# Minibinder substitutions against ATP synthase subunit delta

The target was ATP synthase subunit delta from Lachnospiraceae, possibly a single domain of it.

Target sequence: MAKLISKTYADALFELAIEENQTVSFRQEVESLQQILRDNEEFHKFMNHPKIPKEEKKAALENIFRGRIDNELLGFLITIVDKDRYGKIEEILDTFIAEVKEYNHIGTVDVTTAVDLSVQEKEDIEKRLLDTTDYEQIECNYTVDPTLIGGMIIRIGDRVVDSSIRTKLDKMERELMAIQLV

Starting binder: MLKAFIFKFLISVFFSLEIIRAKKKGKLTPKIKKKYEEAKKKLEELVDKLEDEGNEEEFNKLYDEFLKFI

Modelled complex:
Amino acid sequence: MAKLISKTYADALFELAIEENQTVSFRQEVESLQQILRDNEEFHKFMNHPKIPKEEKKAALENIFRGRIDNELLGFLITIVDKDRYGKIEEILDTFIAEVKEYNHIGTVDVTTAVDLSVQEKEDIEKRLLDTTDYEQIECNYTVDPTLIGGMIIRIGDRVVDSSIRTKLDKMERELMAIQLV
Amino acid sequence: MLKAFIFKFLISVFFSLEIIRAKKKGKLTPKIKKKYEEAKKKLEELVDKLEDEGNEEEFNKLYDEFLKFI
């Protein structure tokens, strides 16, 4: 199963990061790599190119990353290419980041609001989330969805708190439709 | 022209790494970022020109110099 393969590679990198007490450093370098992948479509085109030999792909990674990322992260990338697992690279890196966040008690929160929040409003929300959860750190992703009309939807792990006006109106409408007159 | 494809990959990733490094050191300004972007574009244009002209000797010389530089 594709998820099991990606977890196997992510777990290997995670165990190495734990063993060397470098989970924060490895996370930072993996996040930098994720940004490079997002900013350079040529990366995927190059690594997926059917006419470029595997040895040339590995050599190119060596030439560009040696001395610029941690040697163990570079070795990990080389192994992924060597084992023909590059097609899973984004899933592998996402899984690794999630494992590090869980290990370091970092809560990932998705906040959806009807309008943009000010910097102060974001700081207030983050402080309240820290005060009301067991996480040591909170990392918030903010999204605007005007169809909420007002209020917000907060997703933390597998919990959802929906205080939007849209949801309150939808609930009220369903309750009115369920009324029977006898 | 697989070598041109490899060369463009190296250029693109190299400049991304330099921007990330400058940002981590707290030294990334809009002026410095613009300098990196201009240098990248100039190098990509030169690579395209040499490839279009079929000038393999100068192309390979440029490629080898870039590998030494990085």

All structures and binding outcomes here are predictions, with no measured affinities behind them.

## Val13→Ile + Leu67→Phe + Ile70→Met

The binder's Val13 sat among target Ile36, Phe43, Ile64 and Phe65, while its Leu67 touched Asn63 and its Ile70 touched Ile64. The predicted effect was strongly negative, and no reliable pose emerged. The hydrophobic pocket around Val13 may have lacked room for another carbon, although either accompanying substitution could have been responsible.

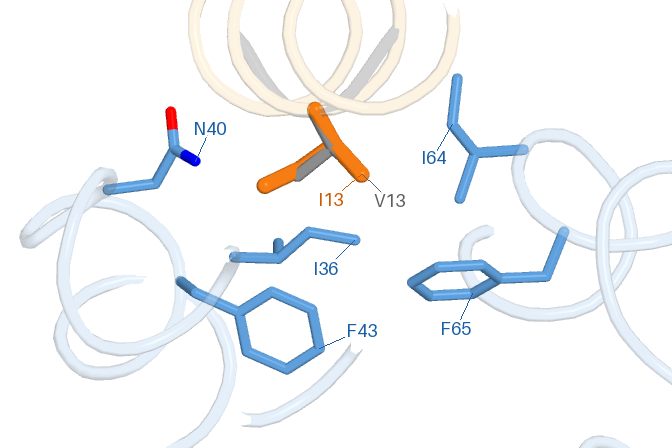
Val13→Ile near target Ile36, Phe43, Ile64 and Phe65, with the old side chain gray, the new one orange and target residues blue. In every panel, a dashed line is a polar contact in that particular model; the text counts only contacts that most of the models share.

## Ser12→Asn + Phe14→Tyr + Leu17→Gly

On the binder's first helix, Ser12 hydrogen-bonded to target Asn40, Phe14 met Ile64 and Arg68, and Leu17 covered Ile36, Ile64, Phe65 and Arg68. This candidate was expected to hurt binding badly and could not be placed with confidence. Glycine was the obvious suspect, since it removes a hydrophobic side chain and destabilizes helices.

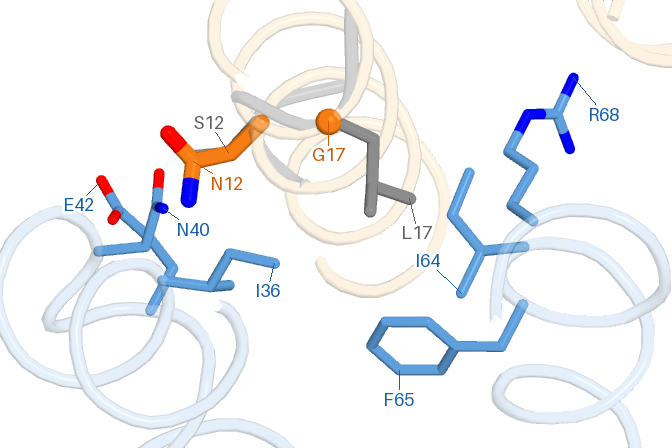
Ser12→Asn and Leu17→Gly, overlaid on the earlier pose, near target Ile36, Asn40, Ile64 and Phe65.

## Phe5→Leu + Ile20→Leu + Ile70→Phe

Binder Phe5 rested against target His49, and Ile20 against Ser32 and Ile36. The terminal Ile70 touched Ile64 and made a backbone hydrogen bond to Arg68. Predicted binding fell sharply, leaving the docking uncertain. All the replacements were hydrophobic, so shape may have mattered more than polarity.

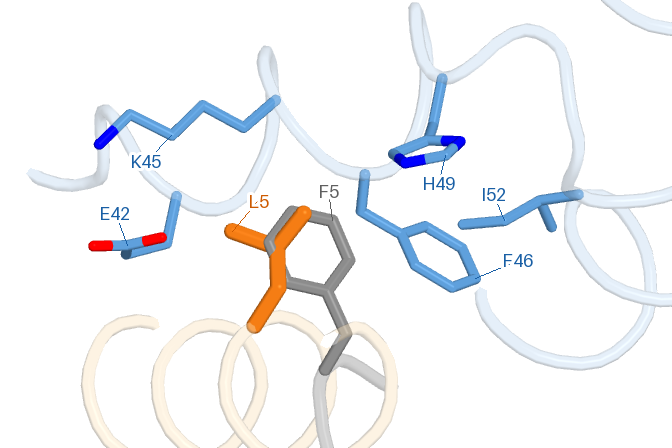
Phe5→Leu beside target Phe46, His49 and Ile52.

## Leu10→Ser + Ser12→Leu + Ile70→Trp

In the running best, still the starting binder, Leu10 contacted target Ala60, Ser12 bonded to Asn40, and Ile70 lay against Ile64. The effect on modelled binding was severely negative, with no trustworthy complex. Exchanging polar and nonpolar character at positions 10 and 12 plausibly mismatched both sites, and tryptophan added considerable bulk.

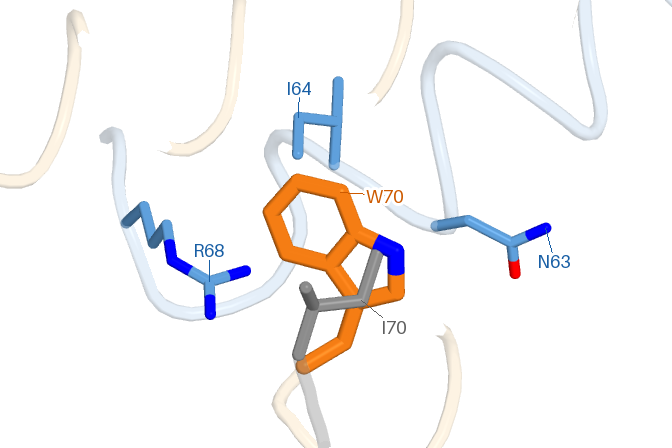
Ile70→Trp, overlaid on the earlier pose, near target Asn63, Ile64 and Arg68.

## Phe5→Thr + Ile70→Val

These substitutions shrank the binder side chains touching target His49 and Ile64, respectively. Together they were expected to hurt. Thr5 met Ile52 instead of His49, while Val70 kept both the Ile64 contact and the backbone bond to Arg68. Threonine's hydroxyl may have suited its nonpolar neighbor poorly.

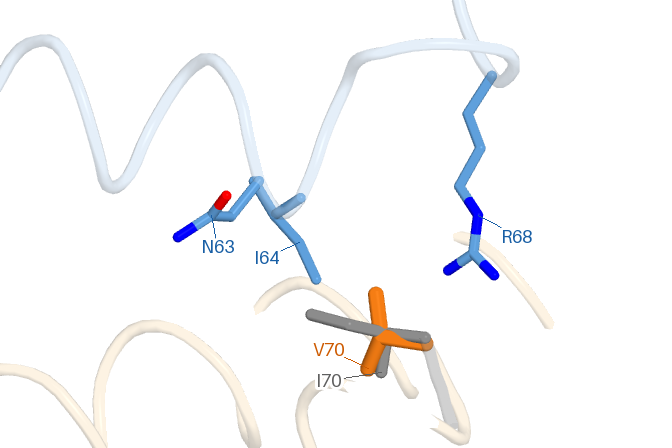
Ile70→Val beside target Asn63, Ile64 and Arg68.

## Phe9→Arg + Ile20→Val

The ring of binder Phe9 nestled among target Phe43, Phe46, Met47 and Ala60, and Ile20 reached Ser32 and Ile36. A large negative effect was predicted, and the binder found no convincing position. The cost of burying a charge in that hydrophobic patch seemed the likeliest explanation.

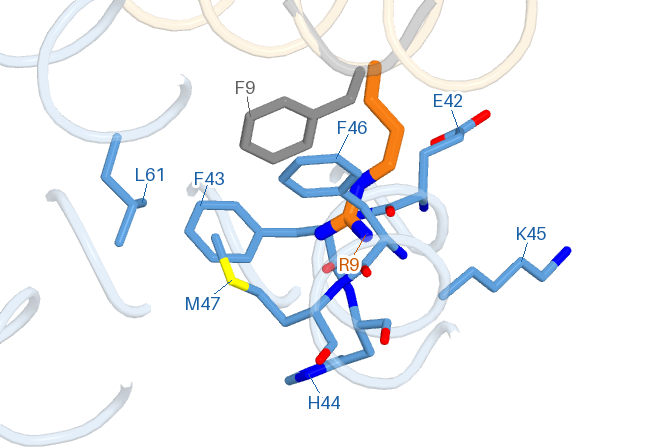
Phe9→Arg, overlaid on the earlier pose, near target Phe43, Phe46 and Met47.

## Phe9→Ile + Leu10→Arg + Ile70→Phe

Binder Phe9 filled the patch around target Phe43 and Phe46, with Leu10 on Ala60 and Ile70 on Ile64. This combination was also expected to hurt greatly, and its binding mode was unresolved. Losing the aromatic ring while placing a charge next door probably weakened the hydrophobic face.

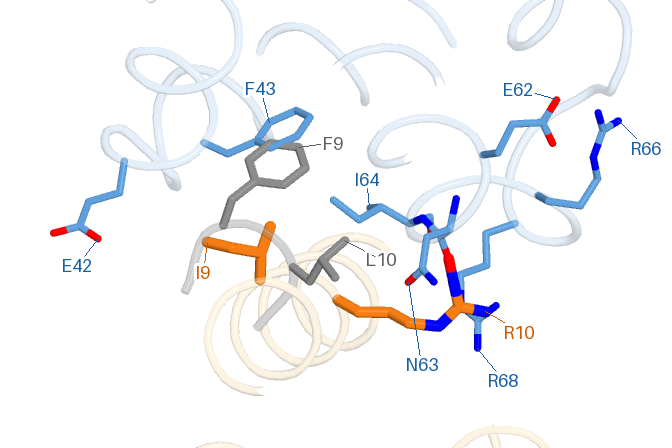
Phe9→Ile and Leu10→Arg with target Phe43, Asn63 and Ile64.

## Met1→Ser + Tyr63→Arg

Neither the binder's N-terminal Met1 nor Tyr63, on its third helix, had a steady target contact. The predicted effect was positive, and this candidate became the running best.

The new residues made no steady contacts either. Elsewhere, binder Leu2 moved from target Lys51 to His49 and Ile52, and Ile6 gained Ile52, while Phe9 lost Ala60 and Val13 lost Ile36. The contacts did not explain the gain, though the helix may have settled differently.

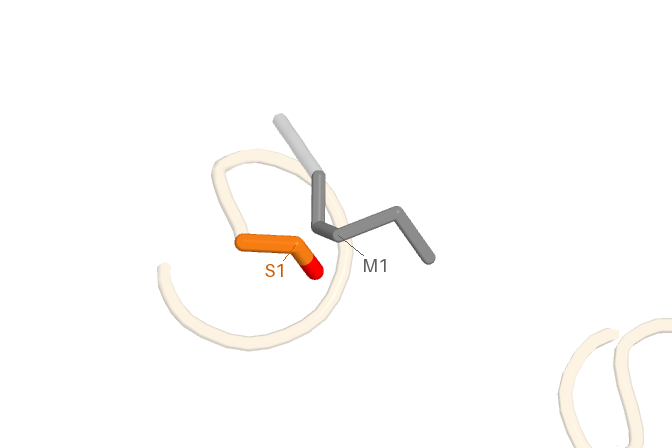
Met1→Ser, with no target residue close enough to be drawn.

## Phe5→Tyr + Arg21→Glu

Binder Phe5 now touched target Glu42, Lys45, Phe46 and His49, and Arg21 sat close to the like-charged Arg68. The pair was expected to hurt, so neither was kept. Glu21 formed a salt bridge with Arg68, but Tyr5 contacted only His49 and Ile52, and binder Ser12 lost its bond to Asn40. A poorer fit at position 5 may have outweighed the better charge pairing.

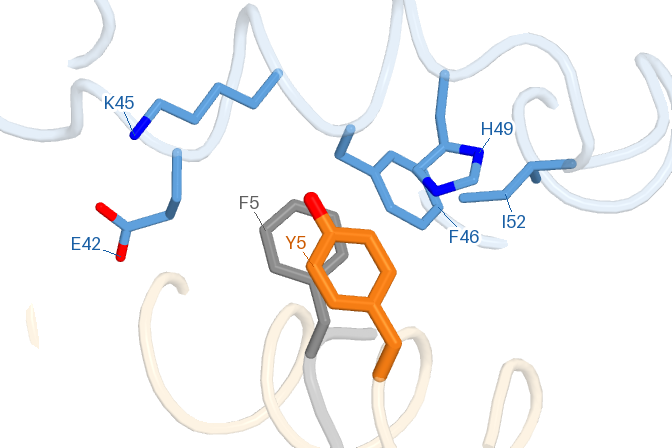
Phe5→Tyr among target Glu42, Lys45, Phe46, His49 and Ile52.

## Phe5→Val + Leu10→Tyr + Arg21→Glu

Binder Phe5 lay along the target stretch from Glu42 to His49, Leu10 touched Ala60 and Ile64, and Arg21 faced Arg68. The predicted effect was essentially neutral, and the running best stood.

Val5 retained target Lys45, Phe46 and His49. Tyr10 kept leucine's partners and added a hydrogen bond to Asn63, while Glu21 again paired with Arg68. Losses elsewhere, including the bond from binder Ser12 to Asn40, may have offset these gains.

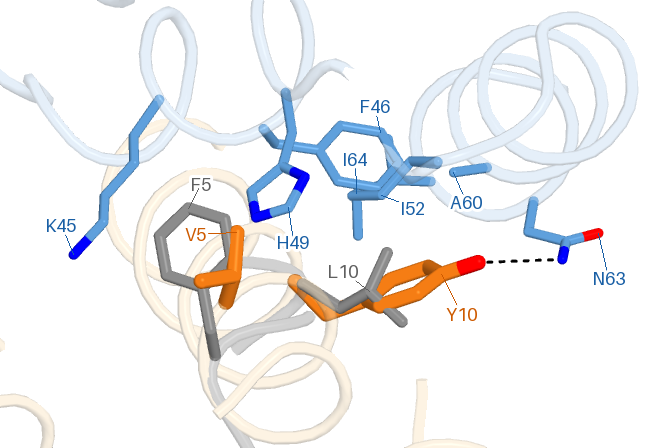
Phe5→Val and Leu10→Tyr near target Phe46, His49, Ala60, Asn63 and Ile64.

## Phe5→Leu + Ile6→Phe + Leu67→Phe

Binder Phe5 and Ile6 shared target Phe46, with Ile6 also reaching Ile52, and Leu67 touched Asn63. Binding was predicted to suffer heavily, and no dependable arrangement appeared. A ring at position 6 might have crowded the interface, but both other substitutions had also featured in earlier unfavorable candidates.

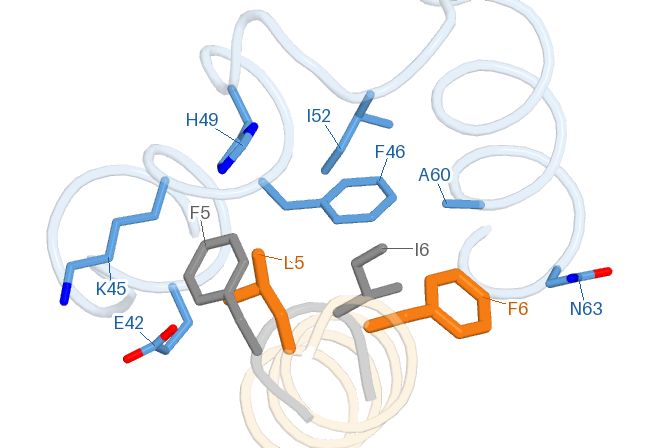
Phe5→Leu and Ile6→Phe near target Phe46, His49 and Ile52.

## Phe9→Lys + Ser12→Gln

Binder Phe9 contacted target Glu42, Phe43, Phe46 and Ile64, while Ser12 hydrogen-bonded to Asn40 and Glu42. The computed effect was markedly negative, with the binder's placement in doubt. Like arginine and isoleucine before it, lysine probably could not replace the ring's fit against the target's phenylalanines, although position 9 was never changed alone.

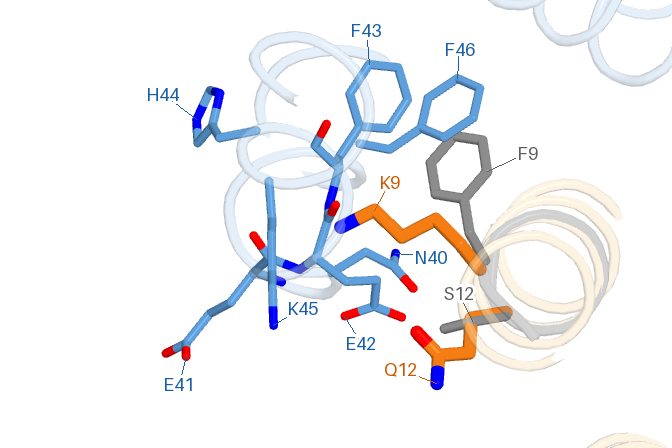
Phe9→Lys and Ser12→Gln, overlaid on the earlier pose, near target Asn40, Glu42, Phe43 and Phe46.

## Phe5→Tyr + Ser16→Asn

Binder Phe5 bordered target Glu42, Lys45, Phe46 and His49, and Ser16 hydrogen-bonded to Asn40. These substitutions were expected to hurt substantially. Tyr5 shifted toward Ile52, giving up Glu42 and Lys45. Asn16 kept the Asn40 bond, but binder Ser12 and Val13 lost their hold on that residue. The longer amide may have disturbed its neighbors, although the same losses had accompanied Tyr5 without it.

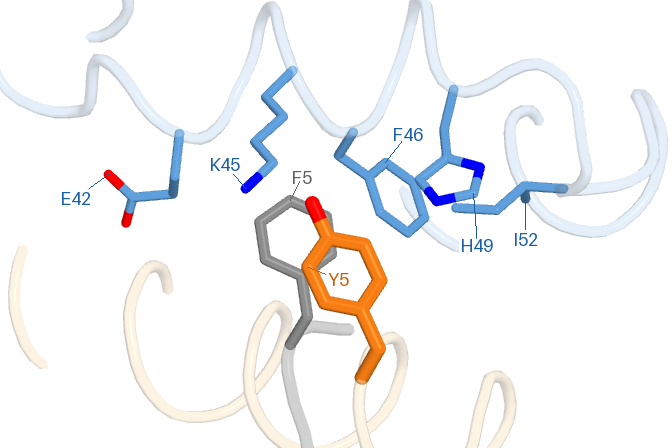
Phe5→Tyr beside target Lys45, Phe46, His49 and Ile52.

## Leu2→Met + Leu10→Trp

Binder Leu2 leaned on target His49 and Ile52, and Leu10 on Ala60 and Ile64. The prediction was strongly negative and offered no credible pose. Since tyrosine had been accommodated at position 10, tryptophan's wider double ring may have exceeded the available space, though methionine's part remained unknown.

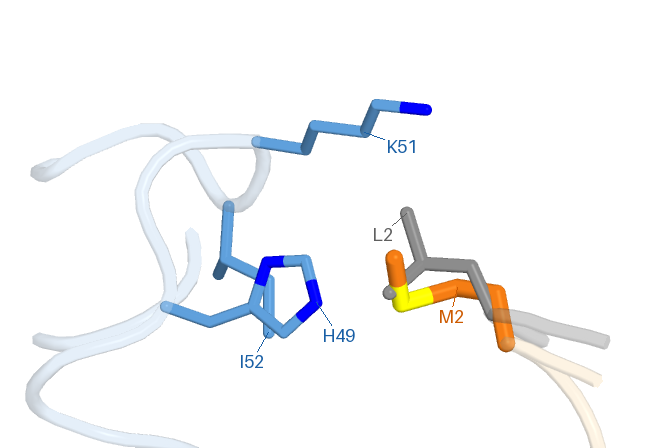
Leu2→Met near target His49, Lys51 and Ile52.

## Leu2→Glu + Phe5→Val + Glu44→Leu

Binder Leu2 and Phe5 both touched target His49, with Leu2 extending to Ile52 and Phe5 to Glu42, Lys45 and Phe46. Glu44, on the binder's second helix, had no steady partner. This set was expected to help, and all three substitutions joined Ser1 and Arg63 in the running best.

Glu2 lay against target Lys51 and Ile52, Val5 fitted against Phe46, His49 and Ile52, and Leu44 only grazed Glu42. Binder Phe9 regained Ala60, although Ser12 lost its Asn40 bond. An acid near Lys51 may have been favorable even without a salt bridge, and compact valine may have let the helix sit better. Neither contribution was isolated.

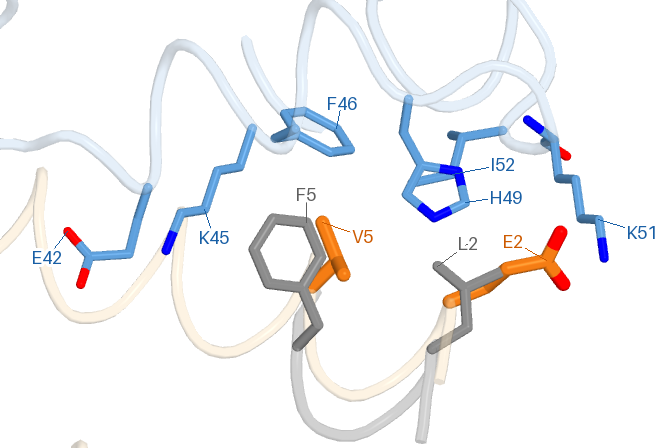
Leu2→Glu and Phe5→Val near target Phe46, His49, Lys51 and Ile52.

## Leu10→Tyr + Arg21→Asp + Leu67→Met

Binder Leu10 now only brushed target Ala60 and Ile64, Arg21 remained near Arg68, and Leu67 had no steady contact. The predicted effect was positive, and the three substitutions were carried forward.

Tyr10 lay across target Ala60, Asn63 and Ile64 and hydrogen-bonded to Asn63. Asp21 and the binder's existing Glu18 both formed salt bridges with Arg68, while Ile70 lost its backbone bond there. Met67 made no lasting contact. Fuller packing and relief of charge repulsion were plausible causes, though similar substitutions had given no net gain in the earlier candidate with Glu21.

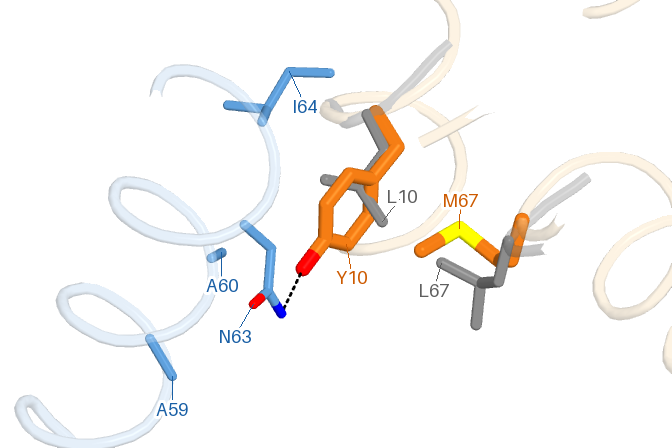
Leu10→Tyr and Leu67→Met near target Ala60, Asn63 and Ile64.

## The final design and what the target favors

That last candidate was the best overall, with a confidently modelled interface and far better predicted binding than the start. It carried Met1→Ser + Leu2→Glu + Phe5→Val + Leu10→Tyr + Arg21→Asp + Glu44→Leu + Tyr63→Arg + Leu67→Met.

Final binder: SEKAVIFKFYISVFFSLEIIDAKKKGKLTPKIKKKYEEAKKKLLELVDKLEDEGNEEEFNKLRDEFMKFI

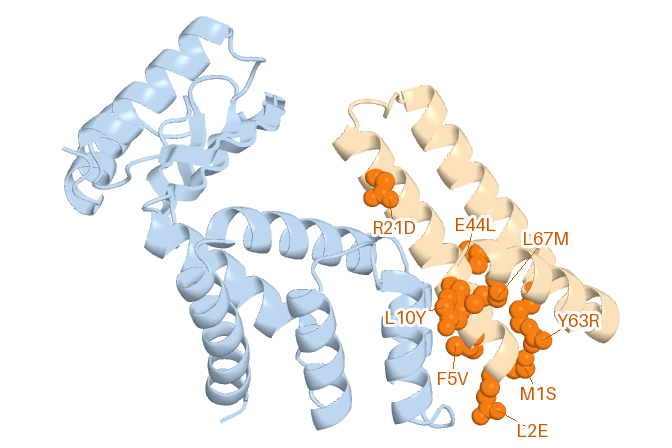
The final complex, with the target pale blue, the binder pale orange and the side chains that differ from the start as orange spheres.

The predictions favored a hydrophobic stripe along the binder's first helix. Phe9 supplied a ring against target Phe43, Phe46 and Met47, while aliphatic Val13 and Leu17 covered Ile36, Ile64 and Phe65. Val5 and Ile6 met Phe46 and Ile52, and Ile20 extended the stripe over Ile36.

Around it, the models preferred matched polar groups: binder Tyr10 bonding to target Asn63, small serines at 12 and 16 beside Glu42 and Asn40, and acids at 18 and 21 facing Arg68. Binder Lys24 paired with target Glu29, and Lys40 bonded to Asn40 and the Asp39 backbone.

The predictions argued against replacing binder Phe9, putting glycine at 17, tryptophan or arginine at 10, or leucine or tyrosine at 5, and enlarging Ser12, Val13 or Ile70. Because substitutions always came in groups, these preferences remained inferences from combinations.